Minibinder substitutions against bacterial glutaredoxin 1

Target, bacterial glutaredoxin 1: MKFIRMILGRLILAMDFLTGPKPVVREKREQDAIDALTANMALYQFKACPFCVKVRRQLRKHALNIELRDAQNNATFKAELTREGGRHKVPCLRIEKGPNDVKWLYESDDIISFLKTELKLS

Starting minibinder: SNEERREAELEAAYQPALKIMQQIWDTEDKIESGEAGPGGDEELARLIRQLIPAVAEVLRKKFQ

This is the structural model for those sequences.
Amino acid sequence: MKFIRMILGRLILAMDFLTGPKPVVREKREQDAIDALTANMALYQFKACPFCVKVRRQLRKHALNIELRDAQNNATFKAELTREGGRHKVPCLRIEKGPNDVKWLYESDDIISFLKTELKLS
Amino acid sequence: SNEERREAELEAAYQPALKIMQQIWDTEDKIESGEAGPGGDEELARLIRQLIPAVAEVLRKKFQ
Repeated sequence: MKFIRMILGRLILAMDFLTGPKPVVREKREQDAIDALTANMALYQFKACPFCVKVRRQLRKHALNIELRDAQNNATFKAELTREGGRHKVPCLRIEKGPNDVKWLYESDDIISFLKTELKLS
Repeated sequence: SNEERREAELEAAYQPALKIMQQIWDTEDKIESGEAGPGGDEELARLIRQLIPAVAEVLRKKFQ
């Protein structure tokens, strides 16, 4: 295991905790509507990856309850990301548009832009 | 509102530190894969030195 990465991971998570954005507060109906729009999505991620932290901070800020899938320690999610997504790289947003229509969106900035556009976020 | 301004200030302070942490993450991957070449360790050391004041600034903003 990389010693520097372990320390960096601890620092990233500590800083994220101390500076985490306050989530927007919506009425229950509005939140339920947002949750319905994101129900077909899952974020494949590593907990301490700083690019994943960047995405998760946006999820927290906008109160997006997107399923987080641990592609580092969960063998099933790791295999899904590699074989079905095509790359073992995180973060990656899986978007199921239909039974045979699944999009795998890589790159943290692209994921954030997609979510802001699709959900009309500020 | 004052709350929105303070949140924006903390987010702005965190972004430089987060970018440096991202660069360290990528540099370490390149070193491990052999793609970094002979300057990889030097670049990593440079980034770690830059991270220290960036983290200090975040903490000052958080606790002022």

All structures here were modeled, and every effect on binding is a prediction drawn from them, not a measurement.

Trial 1. Ile20→Leu, in binder helix 1, gave a better predicted binder than the starting design. Neither side chain held a steady contact with the target, although binder Leu10 and Tyr14 both came to rest against target Thr19. Leucine suits a helix better than β-branched isoleucine, so the benefit may have been indirect. The substitution was kept, and this variant became the baseline, the running best on which the next trial was built.

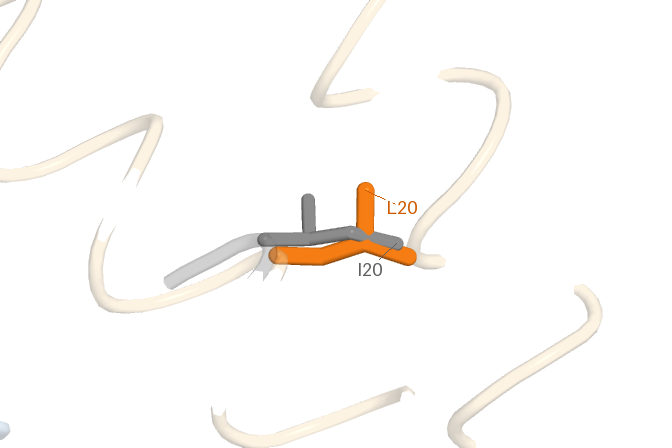
Ile20→Leu, with the old side chain gray and the new one orange; target residues, blue in close-ups, are too distant to appear here. Dashes in these pictures mark polar contacts in a single prediction; the discussion ignores those that don't recur across predictions.

Trial 2. Gln22→Met, in helix 1, left predicted binding about the same. Glutamine had lain against target Pro50 and Phe51, and methionine kept both while reaching Lys54. Binder Met21 added target Met15, but binder Leu18 lost target Pro50 and binder Glu28 lost target Ile4. One flexible, uncharged side chain apparently stood in for another with no net benefit, and Gln22 stayed.

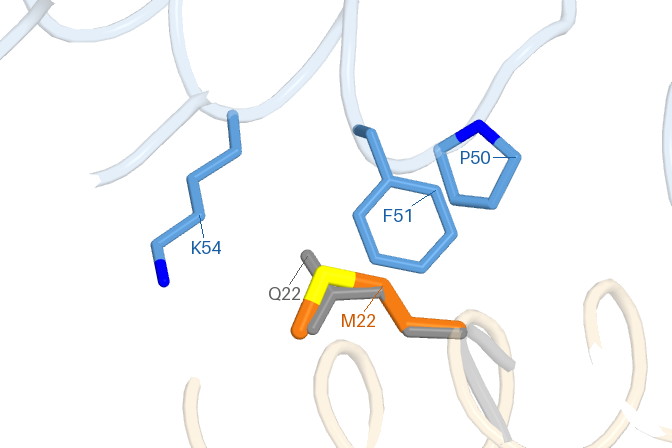
Gln22→Met beside target Pro50, Phe51 and Lys54.

Trial 3. Asp26→Thr, in helix 1, was computed to be favorable. Aspartate had sat against target Phe51, whereas threonine only grazed the ring, and binder Met21 gained contact with target Met15. A carboxylate is costly to shield from water against a nonpolar group, so removing the charge plausibly mattered more than keeping the contact. Thr26 joined Leu20 in the baseline.

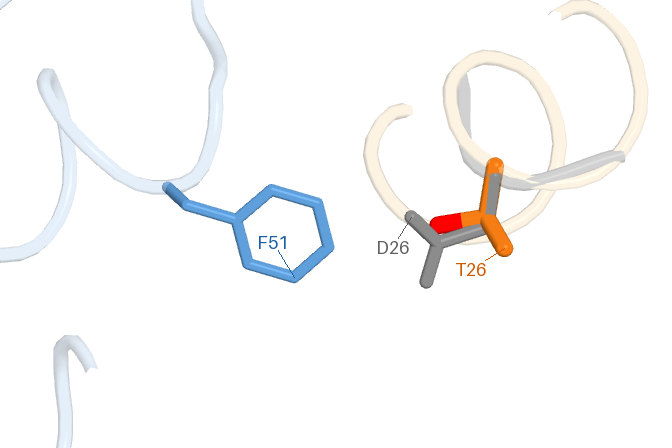
Asp26→Thr beside target Phe51.

Trial 4. With Val58→Leu, in helix 2, the design was predicted to bind worse. Valine had contacted target Met15, and the longer leucine reached Thr19 as well. Binder Leu10 and Tyr14 both lost that threonine, while binder Val55 moved from target Met15 to Leu11 and binder Leu59 met Met15 instead. The extra bulk seemed to displace neighbors that already fitted, so Val58 was retained.

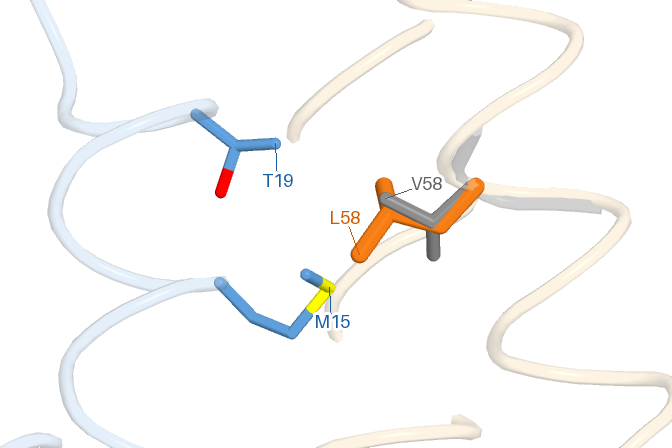
Val58→Leu with target Met15 and Thr19.

Trial 5. Met21→Val, in helix 1, made a poorer predicted binder. Methionine had spanned a hydrophobic helix face formed by target Leu8, Leu11, Ile12 and Met15. Valine kept only Ile12 of these and added Pro50, while binder Trp25 lost target Leu8 and Ile12. New contacts from binder Tyr14 to target Ile12 and Asp16 did not compensate. Valine was probably too short to cover the patch, and it was dropped.

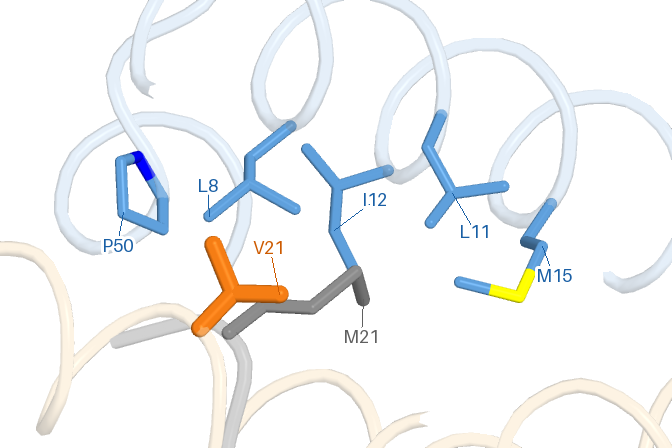
Met21→Val among target Leu8, Leu11, Ile12, Met15 and Pro50.

Trial 6. Glu7→Phe, early in helix 1, was computed to be unfavorable. Glutamate had only brushed target Lys22. The ring made fuller contact with that lysine, but the salt bridge between binder Glu11 and target Arg57 disappeared. An acidic side chain may suit this positively charged edge of the site better than an aromatic one. The baseline kept Glu7.

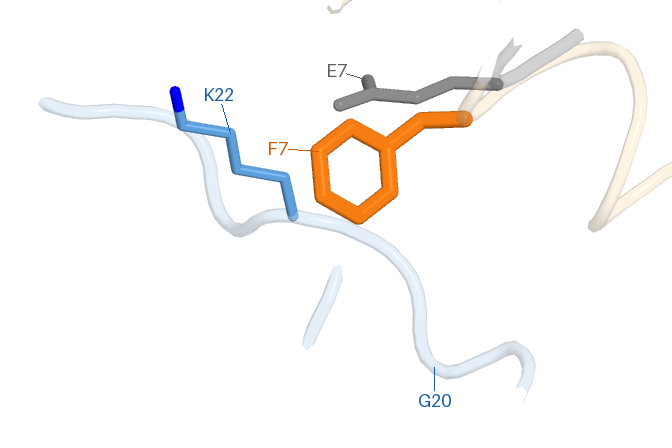
Glu7→Phe near target Gly20 and Lys22.

Trial 7. The Gln22→Glu variant was predicted to bind worse. In the current baseline, glutamine made a hydrogen bond to the backbone of target Pro50 besides contacting Pro50 and Phe51. Glutamate stayed against both and formed a salt bridge with target Lys54, but it lacks the amide donor and lost the hydrogen bond. The new ion pair probably could not repay the cost of a charge beside two nonpolar rings, and the substitution was set aside.

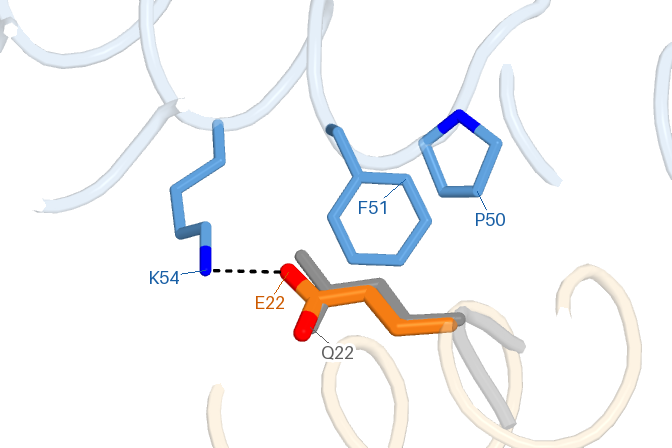
Gln22→Glu with target Pro50, Phe51 and Lys54.

Trial 8. Glu28→Ser, late in helix 1, was computed to be neutral. Glutamate had leaned on target Met1 and Arg5. Serine remained against Arg5 and hydrogen-bonded to it, while binder Glu32 took over the contact with Met1. These exchanges appeared to balance, suggesting that the position did not require a charge. Glu28 remained in the baseline.

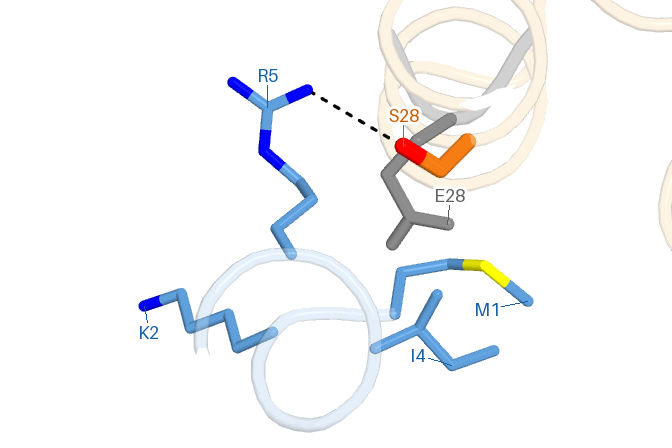
Glu28→Ser near target Met1, Lys2, Ile4 and Arg5.

Trial 9. Met21→Trp yielded a poorer predicted binder. The indole kept target Leu8 and Ile12, reached Arg5, Gly9 and Pro50, and hydrogen-bonded to the Ala48 backbone, but it gave up Leu11 and Met15. Binder Gln22 also lost its hydrogen bond, and binder Ile24 left target Leu8. Together with the valine result, this suggested that the site favored methionine's slender, flexible shape over either a shorter or a bulkier group. Met21 stayed.

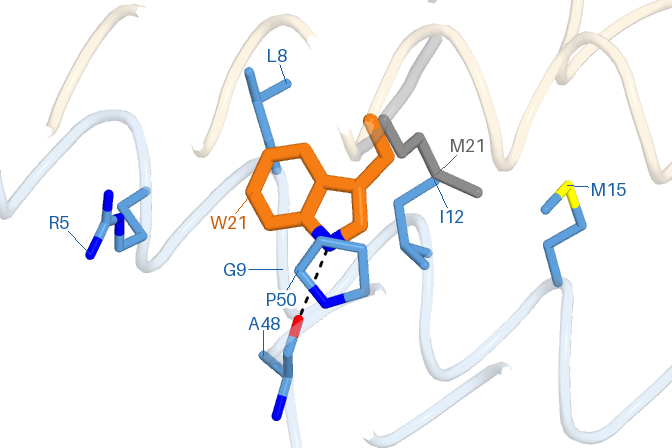
Met21→Trp among target Arg5, Leu8, Gly9, Ile12, Met15, Ala48 and Pro50.

Trial 10. Asp41→Ser, in helix 2, made no appreciable difference to predicted binding. Aspartate had made only glancing contact with target Met1, and serine had no lasting partner on the target. The position seemed too peripheral for the loss of its charge to matter, and the baseline was unchanged.

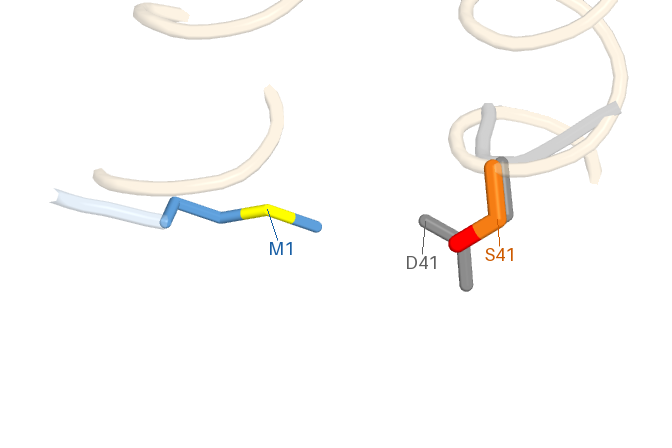
Asp41→Ser with target Met1.

Trial 11. Trp25→Glu, in helix 1, was computed to be strongly unfavorable. Tryptophan had bridged two parts of the target, Arg5, Leu8 and Ile12 on one side and Ala48 through Phe51 on the other. Glutamate formed a salt bridge with Arg5 but otherwise retained only Pro50 and Phe51. Binder Met21 lost target Leu8, and binder Gln22 lost its hydrogen bond. Replacing nonpolar cover with a charge in this largely hydrophobic region was the likely cost, and the variant was discarded.

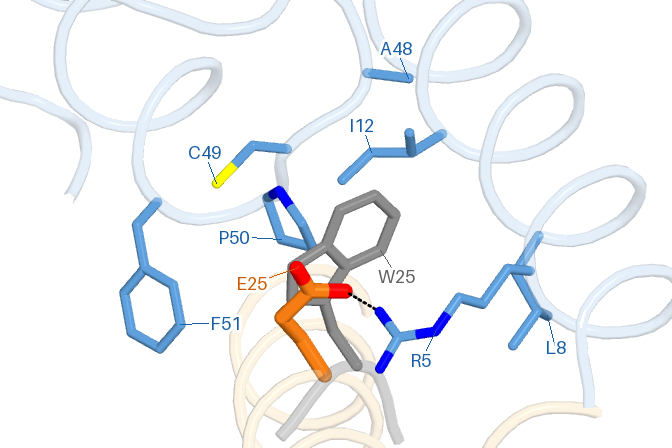
Trp25→Glu among target Arg5, Leu8, Ile12 and Ala48 through Phe51.

Trial 12. With Leu18→Pro, in binder helix 1, the design was predicted to bind far worse. Leucine had rested on target Pro50 and Lys54, whereas proline met Pro50 and Phe51 in a shifted pose. Binder Leu10 and Tyr14 lost target Thr19, and binder Met21 lost target Leu11. Proline cannot donate a backbone hydrogen bond and probably distorted the helix that carried most of the interface. Binder Leu18 was retained.

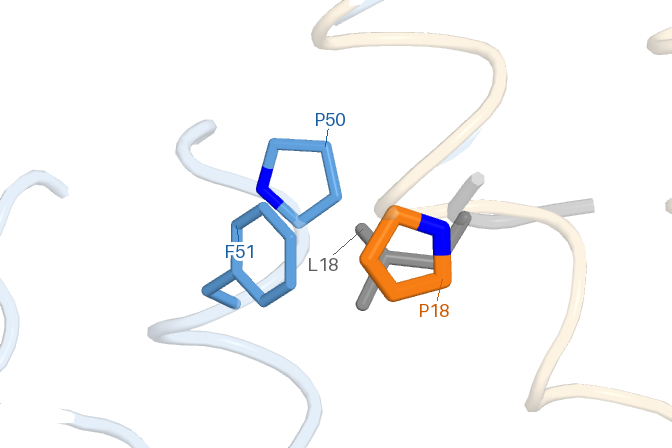
Leu18→Pro with target Pro50 and Phe51, the old binder superimposed on the new pose.

Trial 13. Leu51→Val, in helix 2, produced a comparable predicted binder. Leucine had skimmed target Leu8 and Leu11, and valine settled against Leu8. Binder Tyr14 gained target Ile12 and Asp16, while binder Met21 lost target Leu11 and Met15 and binder Trp25 lost Ile12. The packing appeared to be redistributed without improving, so the substitution was not carried forward.

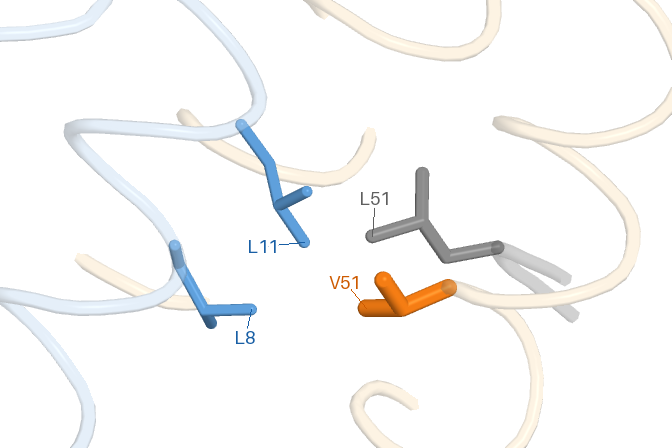
Leu51→Val beside target Leu8 and Leu11.

Trial 14. After Leu44→Ala, in helix 2, predicted binding was essentially unchanged. Leucine's faint contacts with target Met1 and Ile4 vanished. Target Arg5 gained a salt bridge with binder Glu32, but lost its contact with binder Glu28 and its hydrogen bond to the backbone of binder Trp25. The leucine seemed to contribute little to the interface, though with nothing gained it stayed in the baseline.

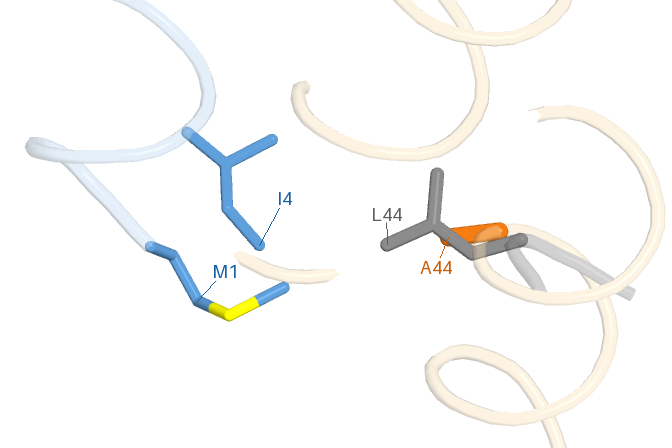
Leu44→Ala with target Met1 and Ile4.

Trial 15. Gln22→Tyr gave a far poorer predicted binder. Tyrosine still lay against target Pro50 and Phe51, but the hydrogen bond to the Pro50 backbone was gone, as was the one between the binder's Trp25 backbone and target Arg5. Methionine had been tolerated on an earlier baseline without any side-chain donor, so a poor fit of the rigid ring may have added to the penalty. The contacts alone did not explain its size. Gln22 was kept.

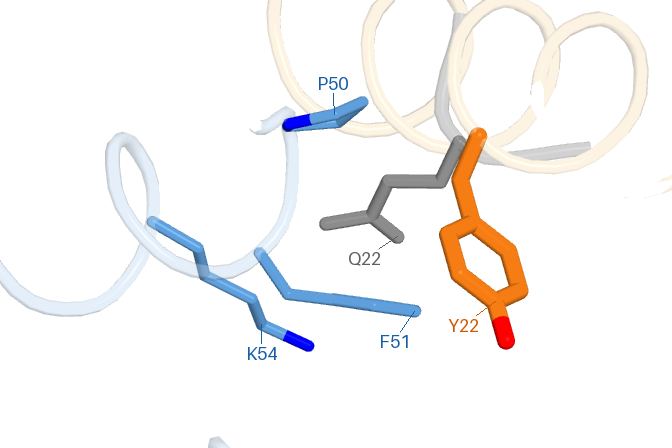
Gln22→Tyr beside target Pro50, Phe51 and Lys54.

Trial 16. The Trp25→Leu variant was predicted to bind about as well as the baseline. Leucine held target Arg5, Leu8 and Pro50 while giving up Ile12, Ala48, Cys49 and Phe51. Elsewhere some packing was lost, but binder Glu7 and Tyr14 gained hydrogen bonds to the target backbone at Lys22 and Ile12, respectively. Set against the glutamate result, this implied that hydrophobic character mattered more here than the full indole. With no advantage to leucine, Trp25 stayed.

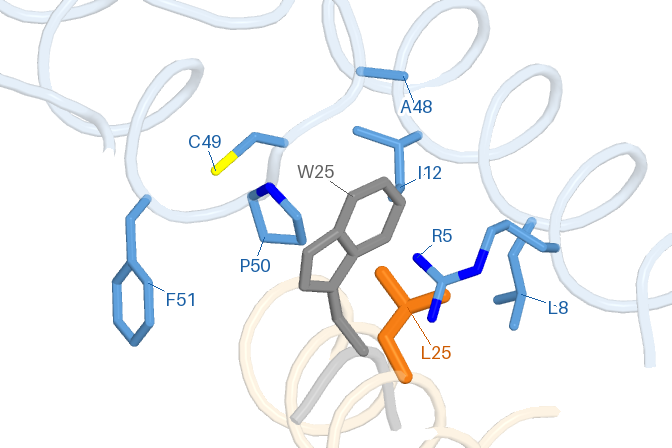
Trp25→Leu among target Arg5, Leu8, Ile12 and Ala48 through Phe51.

Trial 17. Ph​e63→Trp, at the end of helix 2, was neutral in the predictions. Phenylalanine had scarcely reached target Leu18, and tryptophan made firmer contact with it. Extra nonpolar surface at this rim of the interface apparently offered little, and the substitution was not adopted.

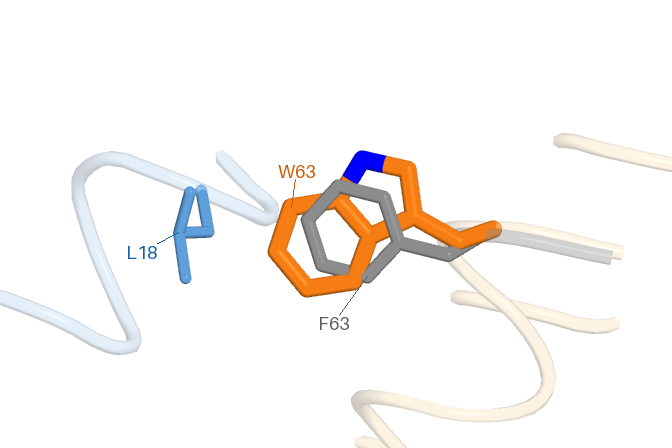
Phe63→Trp beside target Leu18.

Trial 18. Ile31→Gly, late in helix 1, was computed to be highly unfavorable. Isoleucine had contacted target Met1, and glycine made no steady contact. Farther away, binder Gln22 lost its hydrogen bond to target Pro50, and binder Glu11 switched its salt bridge from target Arg57 to Lys61. The local loss seemed small for so large an effect, so glycine may also have loosened the helix. Ile31 remained.

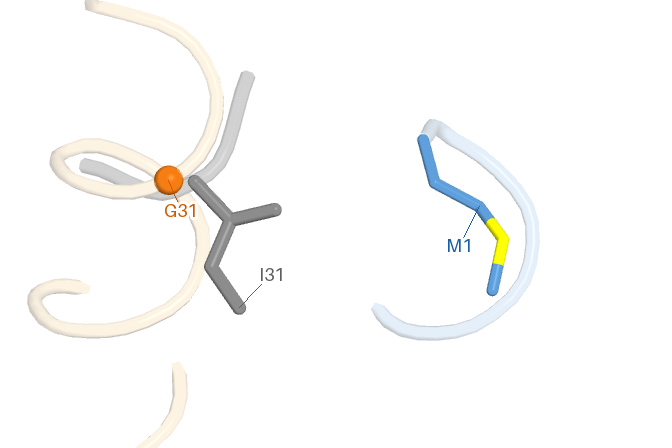
Ile31→Gly with target Met1.

Trial 19. With Asp29→Asn, in helix 1, the design was predicted to bind better. Aspartate had formed a salt bridge with target Arg5, which asparagine only just reached. Binder Trp25 also lost its hydrogen bond and packing with Arg5, while binder Leu51 gained target Leu11. These contacts did not clearly explain the gain, although an exposed salt bridge can be worth little because water already solvates both partners. Asn29 was kept.

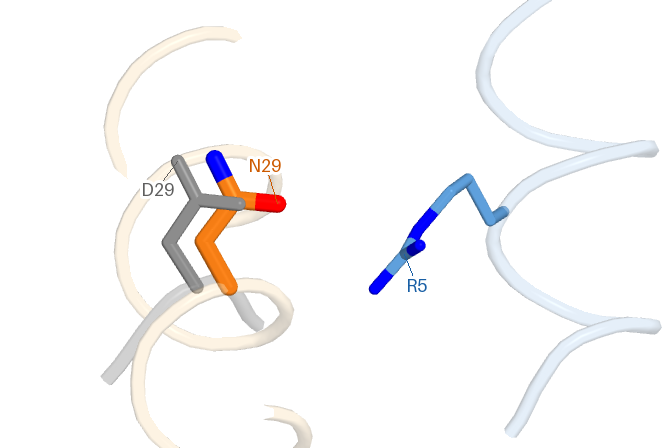
Asp29→Asn beside target Arg5.

The best design overall carried Ile20→Leu + Asp26→Thr + Asp29→Asn and was a far better predicted binder than the start.

Final sequence: SNEERREAELEAAYQPALKLMQQIWTTENKIESGEAGPGGDEELARLIRQLIPAVAEVLRKKFQ

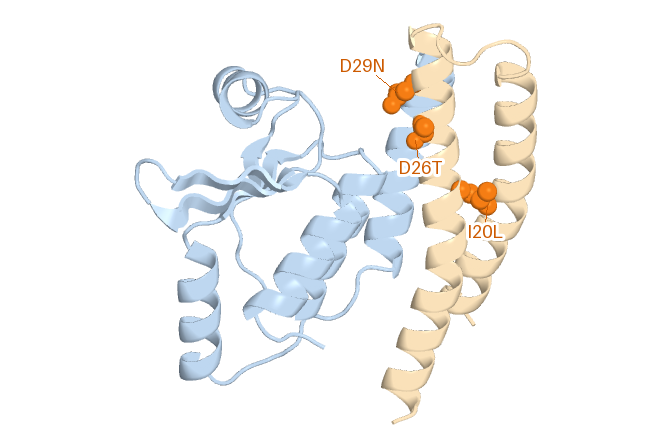
The final complex, with the target pale blue, the binder pale orange, and the substituted side chains Leu20, Thr26 and Asn29 as orange spheres.

The predictions favored a binder with a hydrophobic center covering the target helix from Leu8 to Met15 and the neighboring Pro50 and Phe51. Binder position 21 did best with flexible methionine, ahead of valine or tryptophan. Position 25 called for a nonpolar side chain, either tryptophan or leucine, and position 22 for a flexible, uncharged one such as glutamine or methionine. Binder Leu18 covered target Pro50 and Lys54, while binder Tyr14, Val55 and Val58 surrounded target Met15, with valine preferred to leucine at 58. At the edge, binder Glu3 and Glu7 paired with target Lys22, and binder Glu11 with target Arg57.

Around that center, the models preferred leucine at binder position 20 and neutral polar residues over aspartate at 26 and 29. They disfavored carboxylates beside target Pro50 and Phe51, even with a new salt bridge, as well as aromatic replacements at binder positions 7, 21 and 22, and helix-weakening proline at 18 or glycine at 31. The substitutions tried at 28, 41, 44, 51 and 63 mattered little, and added contact alone was no guarantee of better predicted binding.